The target is an ankyrin repeat domain-containing protein from Gammaproteobacteria.

Target sequence: MADRHPPPPGSPSAELIHACVEGSLFGALQALRQGANPNAWRLNEGPALHSALAWPRIVEALLQAGAHPQERNHWCERPLEKLAADYQLSDDADERSRLEQTALLLLRLGGNPHRGSPFWNTPSLKAAMPHVVATVEAEQRAVHLEHAWAARGSVSAKRARL

Starting binder, a nanobody, numbered sequentially along the chain: QVQLVETGGGLVQTGGSLRLSCKASGRTSSIDLMGWFRQAPGKERDFVAKILWSDGSTTYADSVKGRFTISRDNASNMVYLLMNNLKPEDTAVYYCAARGLIPRPPGGLYAKNYWGQGTQVTVSS

Backbone model:
């Protein structure tokens, strides 16, 4: 409840939000170092993470500082759902590449690629970025196989590395 | 710039009905959809219903399907939410929302979002 109010002007959390909107990695890191709340809310938009989606290094910094990767904004969008909408509207190749990088990060943290934005009527991330989703799905299958294989021979594998 | 003003909120008994209205004014030609959200005390803002301007198609949250109807009047730039069979859990501030699609020079689009100030709906037991 309290964390859904915009932070006071000039506070570290307000500076973090400005840095997320502007794409300033330096500004975001400085604000976090000064104690900014990585889950701070931008008025009528939602968590800072939703404003940072085009900036993968800022997203990483927010996540490392404790940003919630699946929280809904005021538009009832989780980060991956807004990301898919932003991607579909963008025709800038550099921006689209950065959005794909952010999608990888959020998918690896367990984001659901099958839901679209309820308000925007946008496609799911799987529909918008099938190649990115396929990459992470292949990674998950490989990890599952490695866990099954390691369970059969974990002691032998450790000795081999030595 | 688009401005949204909601009217029609109030106090109603369980089982009752209300109709909310939202008037859009300003640069409304960019609007491609409108809808309603609600926020109950202590809860997140939730989607209620939307209507696409292009084809009039509607979408509803599961919790309101069969009870709420969204409709529009293009001539007056009005969107309505008819709420029937109201329940105490429908108590919330109801917000009108709109999306505008704005050209981004040199090409492409960006979304601009607009909110009304909200109207209170209270459903008594």

No structure or outcome here was measured: a structure prediction model built each complex, and its scoring of the interface decided whether a mutation was called helpful or harmful to binding.

Trial 1 combined K50R in CDR2 with R99Y in CDR3. If the pair is introduced, the predicted verdict for binding is impairment. In the starting design, the binder's Lys50 packed against the target's Phe119 and its side chain hydrogen-bonded to the backbone of Pro118 and Phe119. The binder's Arg99 packed on the target's Trp120 and hydrogen-bonded to its backbone. The model could not place the variant with confidence, so the new contacts are unknown. K50R keeps the positive charge while R99Y removes one, but the two were changed together and neither can be blamed alone. The starting design stayed the best design so far.

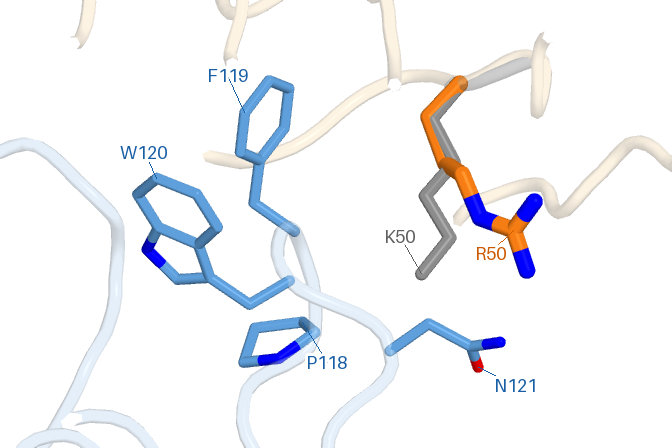
K50R laid onto the earlier design's pose, with the old side chain in gray, the new one in orange and the target's Pro118, Phe119, Trp120 and Asn121 in blue. Only one of the repeated predictions is pictured each time, with dashes for its possible hydrogen bonds; the description keeps to bonds found in a majority of the models.

Trial 2 tested L33Y in CDR1. Given this mutation, the variant was expected to fall short of the best design so far in binding the target. Leu33 had packed on the target's Phe119, one apolar side chain against another. Tyr33 adds size and a polar hydroxyl, which may not have been accommodated in this version of the interface. That is only an inference, because the variant's pose was too uncertain to show what Tyr33 would touch. Leu33 was kept.

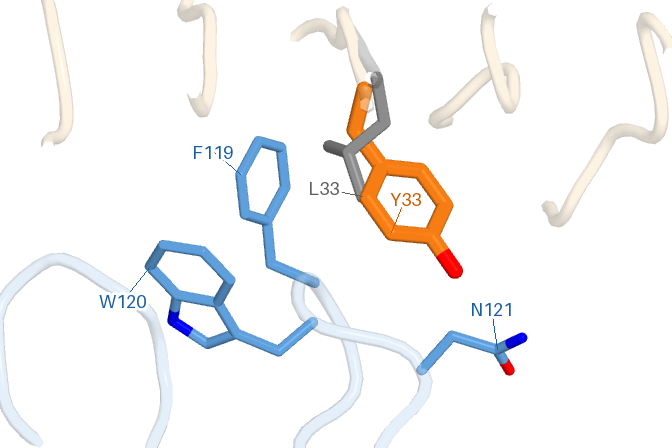
L33Y laid onto the earlier design's pose, shown with the target's Phe119, Trp120 and Asn121.

Trial 3 paired S30D in CDR1 with N113K in CDR3. The double substitution was predicted to enhance affinity for the target by a large margin. Neither Ser30 nor Asp30 made a steady contact with the target. Asn113 had packed on the target's Trp75 and Trp120; Lys113 kept both and added a salt bridge with the target's Glu45, although it also sat close to the like-charged Lys82. The new charge pairing probably helped, but the share owed to S30D was not isolated. Both mutations were carried forward in the new best design so far.

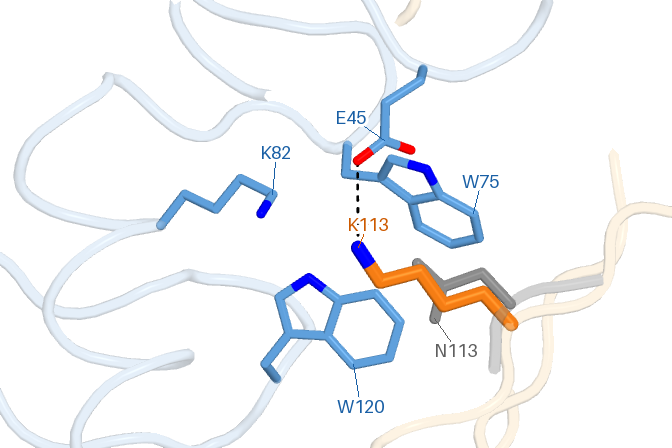
N113K, shown with the target's Glu45, Trp75, Lys82 and Trp120.

Trial 4 tested Y114W, near the end of CDR3. The variant was scored against the best design so far, and its predicted binding was judged about equivalent. Tyr114 had only grazed the target's Trp75, and Trp114 did the same. Swapping one large aromatic side chain for another at the edge of the contact would be expected to matter little. Tyr114 was kept.

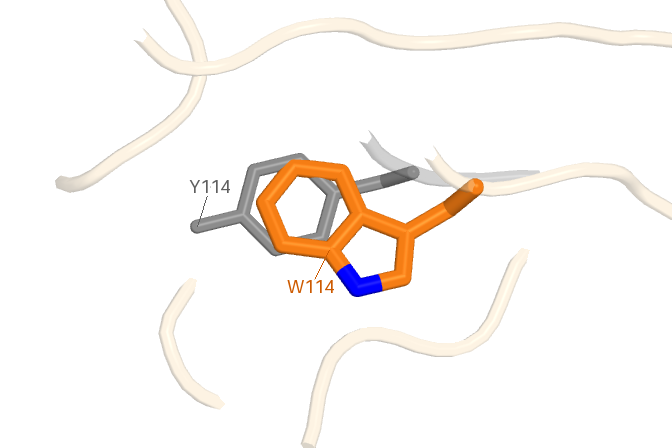
Y114W, with no target residue close enough to be drawn.

Trial 5 tested G35D in CDR1. If this mutation is introduced, the predicted verdict for binding is severe impairment. Gly35, which has no side chain, sat at the margin of the target's Phe119. Aspartate brings both bulk and a negative charge to a spot beside an apolar ring, a plausible reason for the loss. No trustworthy pose emerged to confirm it, and Gly35 was kept.

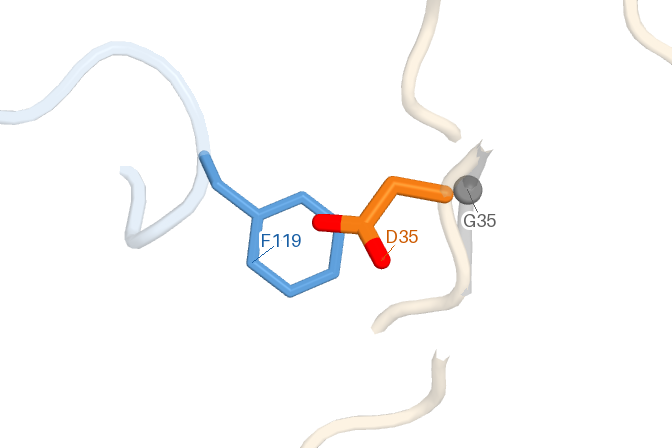
G35D laid onto the earlier design's pose, shown with the target's Phe119.

Trial 6 combined two CDR3 mutations, R104K and K113F. Given both, the variant was expected to fall short of the best design so far in binding the target. Lys104 preserved the salt bridge that Arg104 had made with the target's Glu95. Phe113 still packed on the target's Trp75 and Trp120, but it has no charge and lost the salt bridge with Glu45. That loss may have outweighed the relief of moving a positive charge away from the target's Lys82, though R104K could also have contributed. Arg104 and Lys113 were both kept.

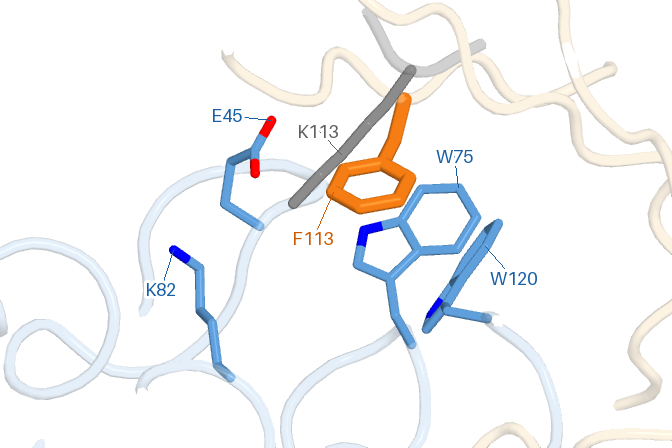
K113F, shown with the target's Glu45, Trp75, Lys82 and Trp120.

Trial 7 changed two more CDR3 positions, R99I and L101V. Together the substitutions were predicted to enhance affinity for the target. Arg99 had packed on Trp120 of the target and hydrogen-bonded to its backbone; Ile99 gave up that bond but packed on Trp75, Phe119 and Trp120. Leu101 had packed on the target's Leu89, whereas Val101 packed on Trp120 instead. Elsewhere, the binder's Glu44 lost its salt bridge with the target's Arg4, and Lys113 no longer packed on Trp120. An apolar side chain at 99 seems well matched to this aromatic cluster, but the gain belongs to the pair. Ile99 and Val101 joined Asp30 and Lys113 in the new best design so far.

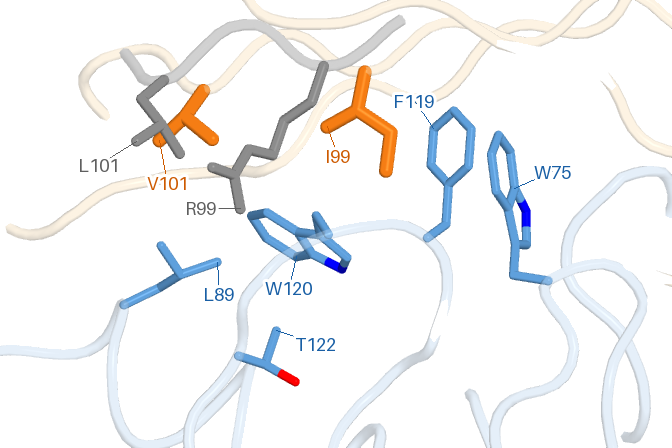
R99I and L101V, shown with the target's Trp75, Leu89, Phe119, Trp120 and Thr122.

Trial 8 combined V101I with K113N, both in CDR3. The variant was scored against the best design so far, and its predicted binding was judged far worse. Before the change, Val101 packed on the target's Trp120, while Lys113 packed on Trp75 and now formed its salt bridge with the target's Glu77. Asparagine carries no charge and cannot form that salt bridge, which may account for part of the loss. The variant's own contacts could not be read reliably, and the effect of V101I was not separated. Val101 and Lys113 were kept.

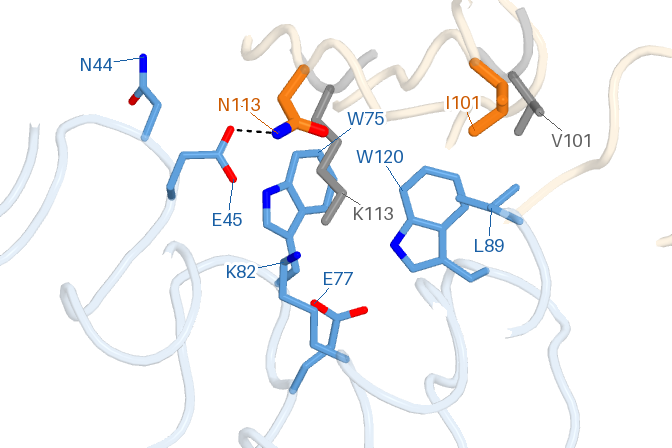
K113N and V101I, shown with the target's Asn44, Glu45, Trp75, Glu77, Lys82, Leu89 and Trp120.

Trial 9 returned to L33Y, now in a binder carrying Asp30, Ile99, Val101 and Lys113. If the mutation is introduced here, the predicted verdict for binding is a large improvement. Leu33 had packed on the target's Phe119 and Trp120. Tyr33 kept both and also packed on Asn121, with its side chain hydrogen-bonding to that residue's side chain and backbone. The binder's Phe47 gained packing on the target's Pro118. Tyrosine likely suits this spot by being aromatic and polar at once. The same mutation was predicted to be harmful in trial 2, so its value seems to depend on the surrounding residues, though which of them matters was not tested. Tyr33 was carried forward in the new best design so far.

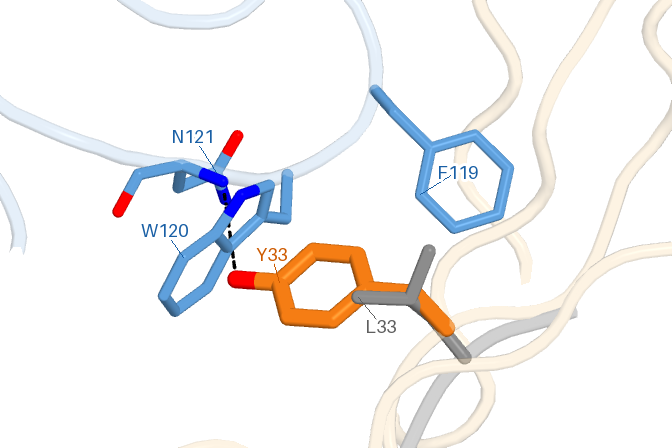
L33Y, shown with the target's Phe119, Trp120 and Asn121.

Trial 10 tested Y33V. Given this mutation, the variant was expected to fall short of the best design so far in binding the target. Val33 still packed on the target's Phe119 and Trp120, but it lost the packing on Asn121 and both hydrogen bonds there. Around it, Glu44 lost a salt bridge with the target's Arg72 and Phe47 lost its packing on Pro118. In return, Lys50 gained a hydrogen bond to the backbone of Pro118, and Lys113 a salt bridge with Glu77. A small apolar side chain cannot replace tyrosine's polar contacts, the likeliest reason for the drop. Tyr33 was kept.

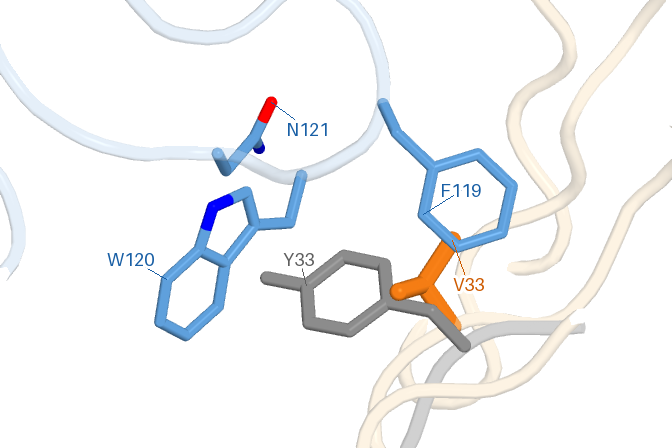
Y33V, shown with the target's Phe119, Trp120 and Asn121.

Trial 11 changed neighboring CDR3 glycines, G107A and G108N. The double substitution was predicted to reduce affinity for the target. Residue 107 made only marginal contact with the target's Asp91 before and after. Gly108 had used its backbone to hydrogen-bond with Asp91; Asn108 instead packed on the target's Ser90 and used its side chain to hydrogen-bond to the backbone of Asp91 and Asp92. By contacts alone this looks like a gain, so they do not explain the result. Both glycines were kept.

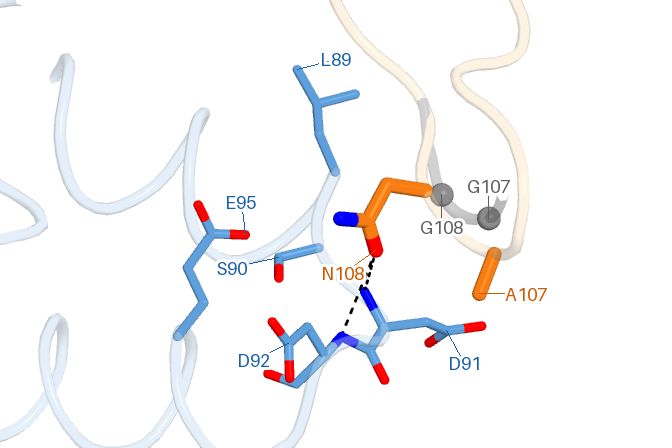
G108N and G107A, shown with the target's Leu89, Ser90, Asp91, Asp92 and Glu95.

Trial 12 combined A98M and R104D in CDR3. The variant was scored against the best design so far, and its predicted binding was judged far worse. Ala98 lay lightly against the target's Trp75 and Phe119, and Arg104 held its salt bridge with Glu95. Aspartate would set a negative charge against a negative residue, which should repel, while methionine adds bulk at 98. The model gave no dependable pose, and either change could be responsible. Ala98 and Arg104 were kept.

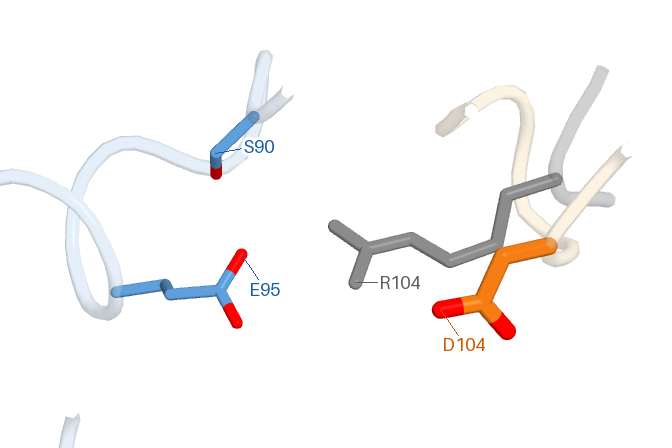
R104D laid onto the earlier design's pose, shown with the target's Ser90 and Glu95.

Trial 13 tested A98F alone. If this mutation is introduced, the predicted verdict for binding is severe impairment. Ala98 is small and only skimmed the target's Trp75 and Phe119. Phenylalanine is far larger, and there may be no room for it, although the uncertain pose leaves this unproven. Ala98 was kept.

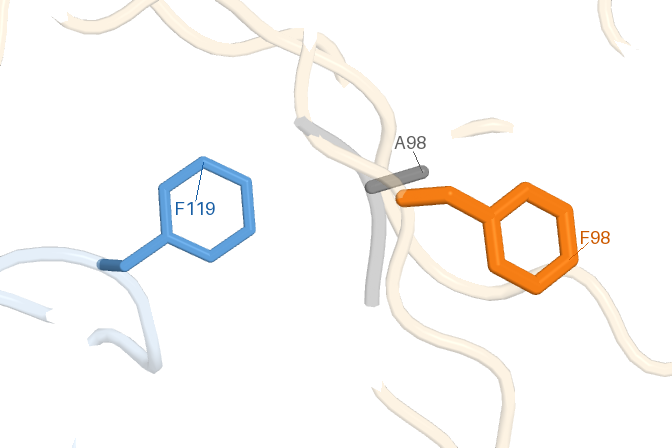
A98F, shown with the target's Phe119.

Trial 14 combined G35R in CDR1 with A111L in CDR3. Given both, the variant was expected to fall far short of the best design so far in binding the target. Gly35 bordered the target's Phe119, and Ala111 packed on Trp120. Both mutations enlarge small residues, so crowding is a reasonable suspicion, but the placement was unreliable and the two effects cannot be separated. Gly35 and Ala111 were kept.

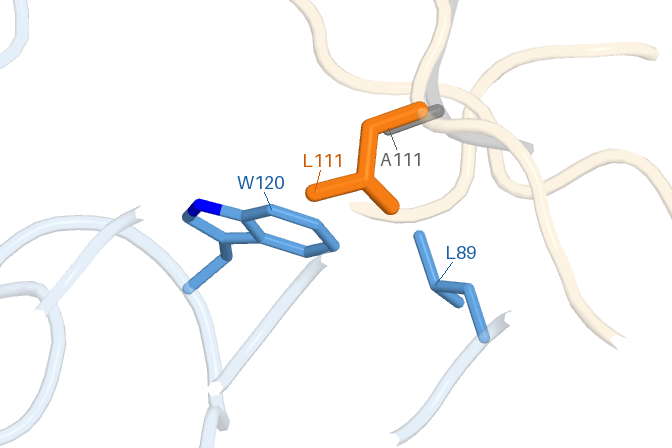
A111L laid onto the earlier design's pose, shown with the target's Leu89 and Trp120.

Trial 15 combined two CDR1 mutations, Y33F and G35L. Together the substitutions were predicted to reduce affinity for the target sharply. Phe33 keeps the aromatic ring but lacks the hydroxyl, so it cannot reproduce tyrosine's side-chain hydrogen bonds with Asn121. Leu35 again puts bulk where glycine had been. Either could have done the damage, and no confident structure was available to decide. Tyr33 and Gly35 were kept.

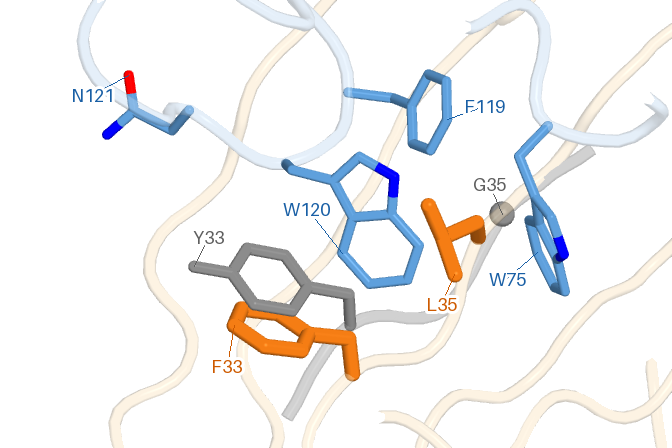
Y33F and G35L, shown with the target's Trp75, Phe119, Trp120 and Asn121.

The best design overall was the one from trial 9, carrying S30D, L33Y, R99I, L101V and N113K. It was predicted to bind far better than the starting design.

Final binder sequence: QVQLVETGGGLVQTGGSLRLSCKASGRTSDIDYMGWFRQAPGKERDFVAKILWSDGSTTYADSVKGRFTISRDNASNMVYLLMNNLKPEDTAVYYCAAIGVIPRPPGGLYAKKYWGQGTQVTVSS

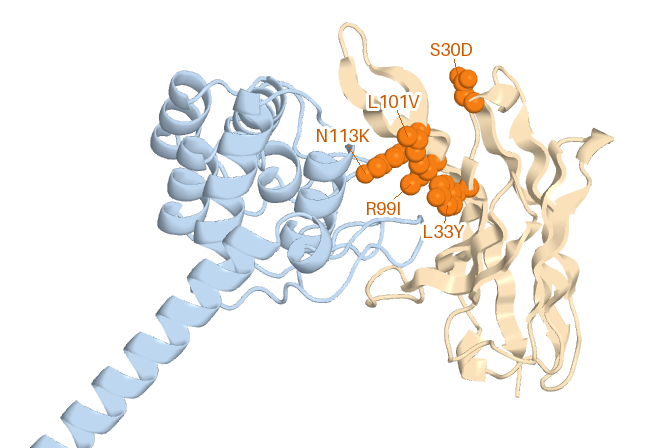
The whole final complex, with the target in pale blue, the binder in pale orange and the side chains that differ from the start as orange spheres.

The predictions favor a binder that covers the target's aromatic patch of Trp75, Phe119 and Trp120 and answers the charges around it. At position 33, they favor tyrosine, which packs on Phe119 and Trp120 and hydrogen-bonds to Asn121, but only in the later background. At 99 and 101, isoleucine and valine did well as a pair against the aromatic residues. At 113, lysine is favored for reaching Glu45 or Glu77; both uncharged replacements scored worse, though each was tested alongside another mutation. At 104, a positive charge facing Glu95 looks sensible, and a negative one is best avoided. Lys50, with its contacts to Phe119, is reasonable to retain, since its only replacement was tested in a losing pair. Position 98 should stay small: phenylalanine alone was predicted to be very damaging. Position 35 should stay glycine, since aspartate alone was strongly disfavored and arginine and leucine each appeared in failing pairs. More tentatively, Ala111 and the glycines at 107 and 108 are best left alone.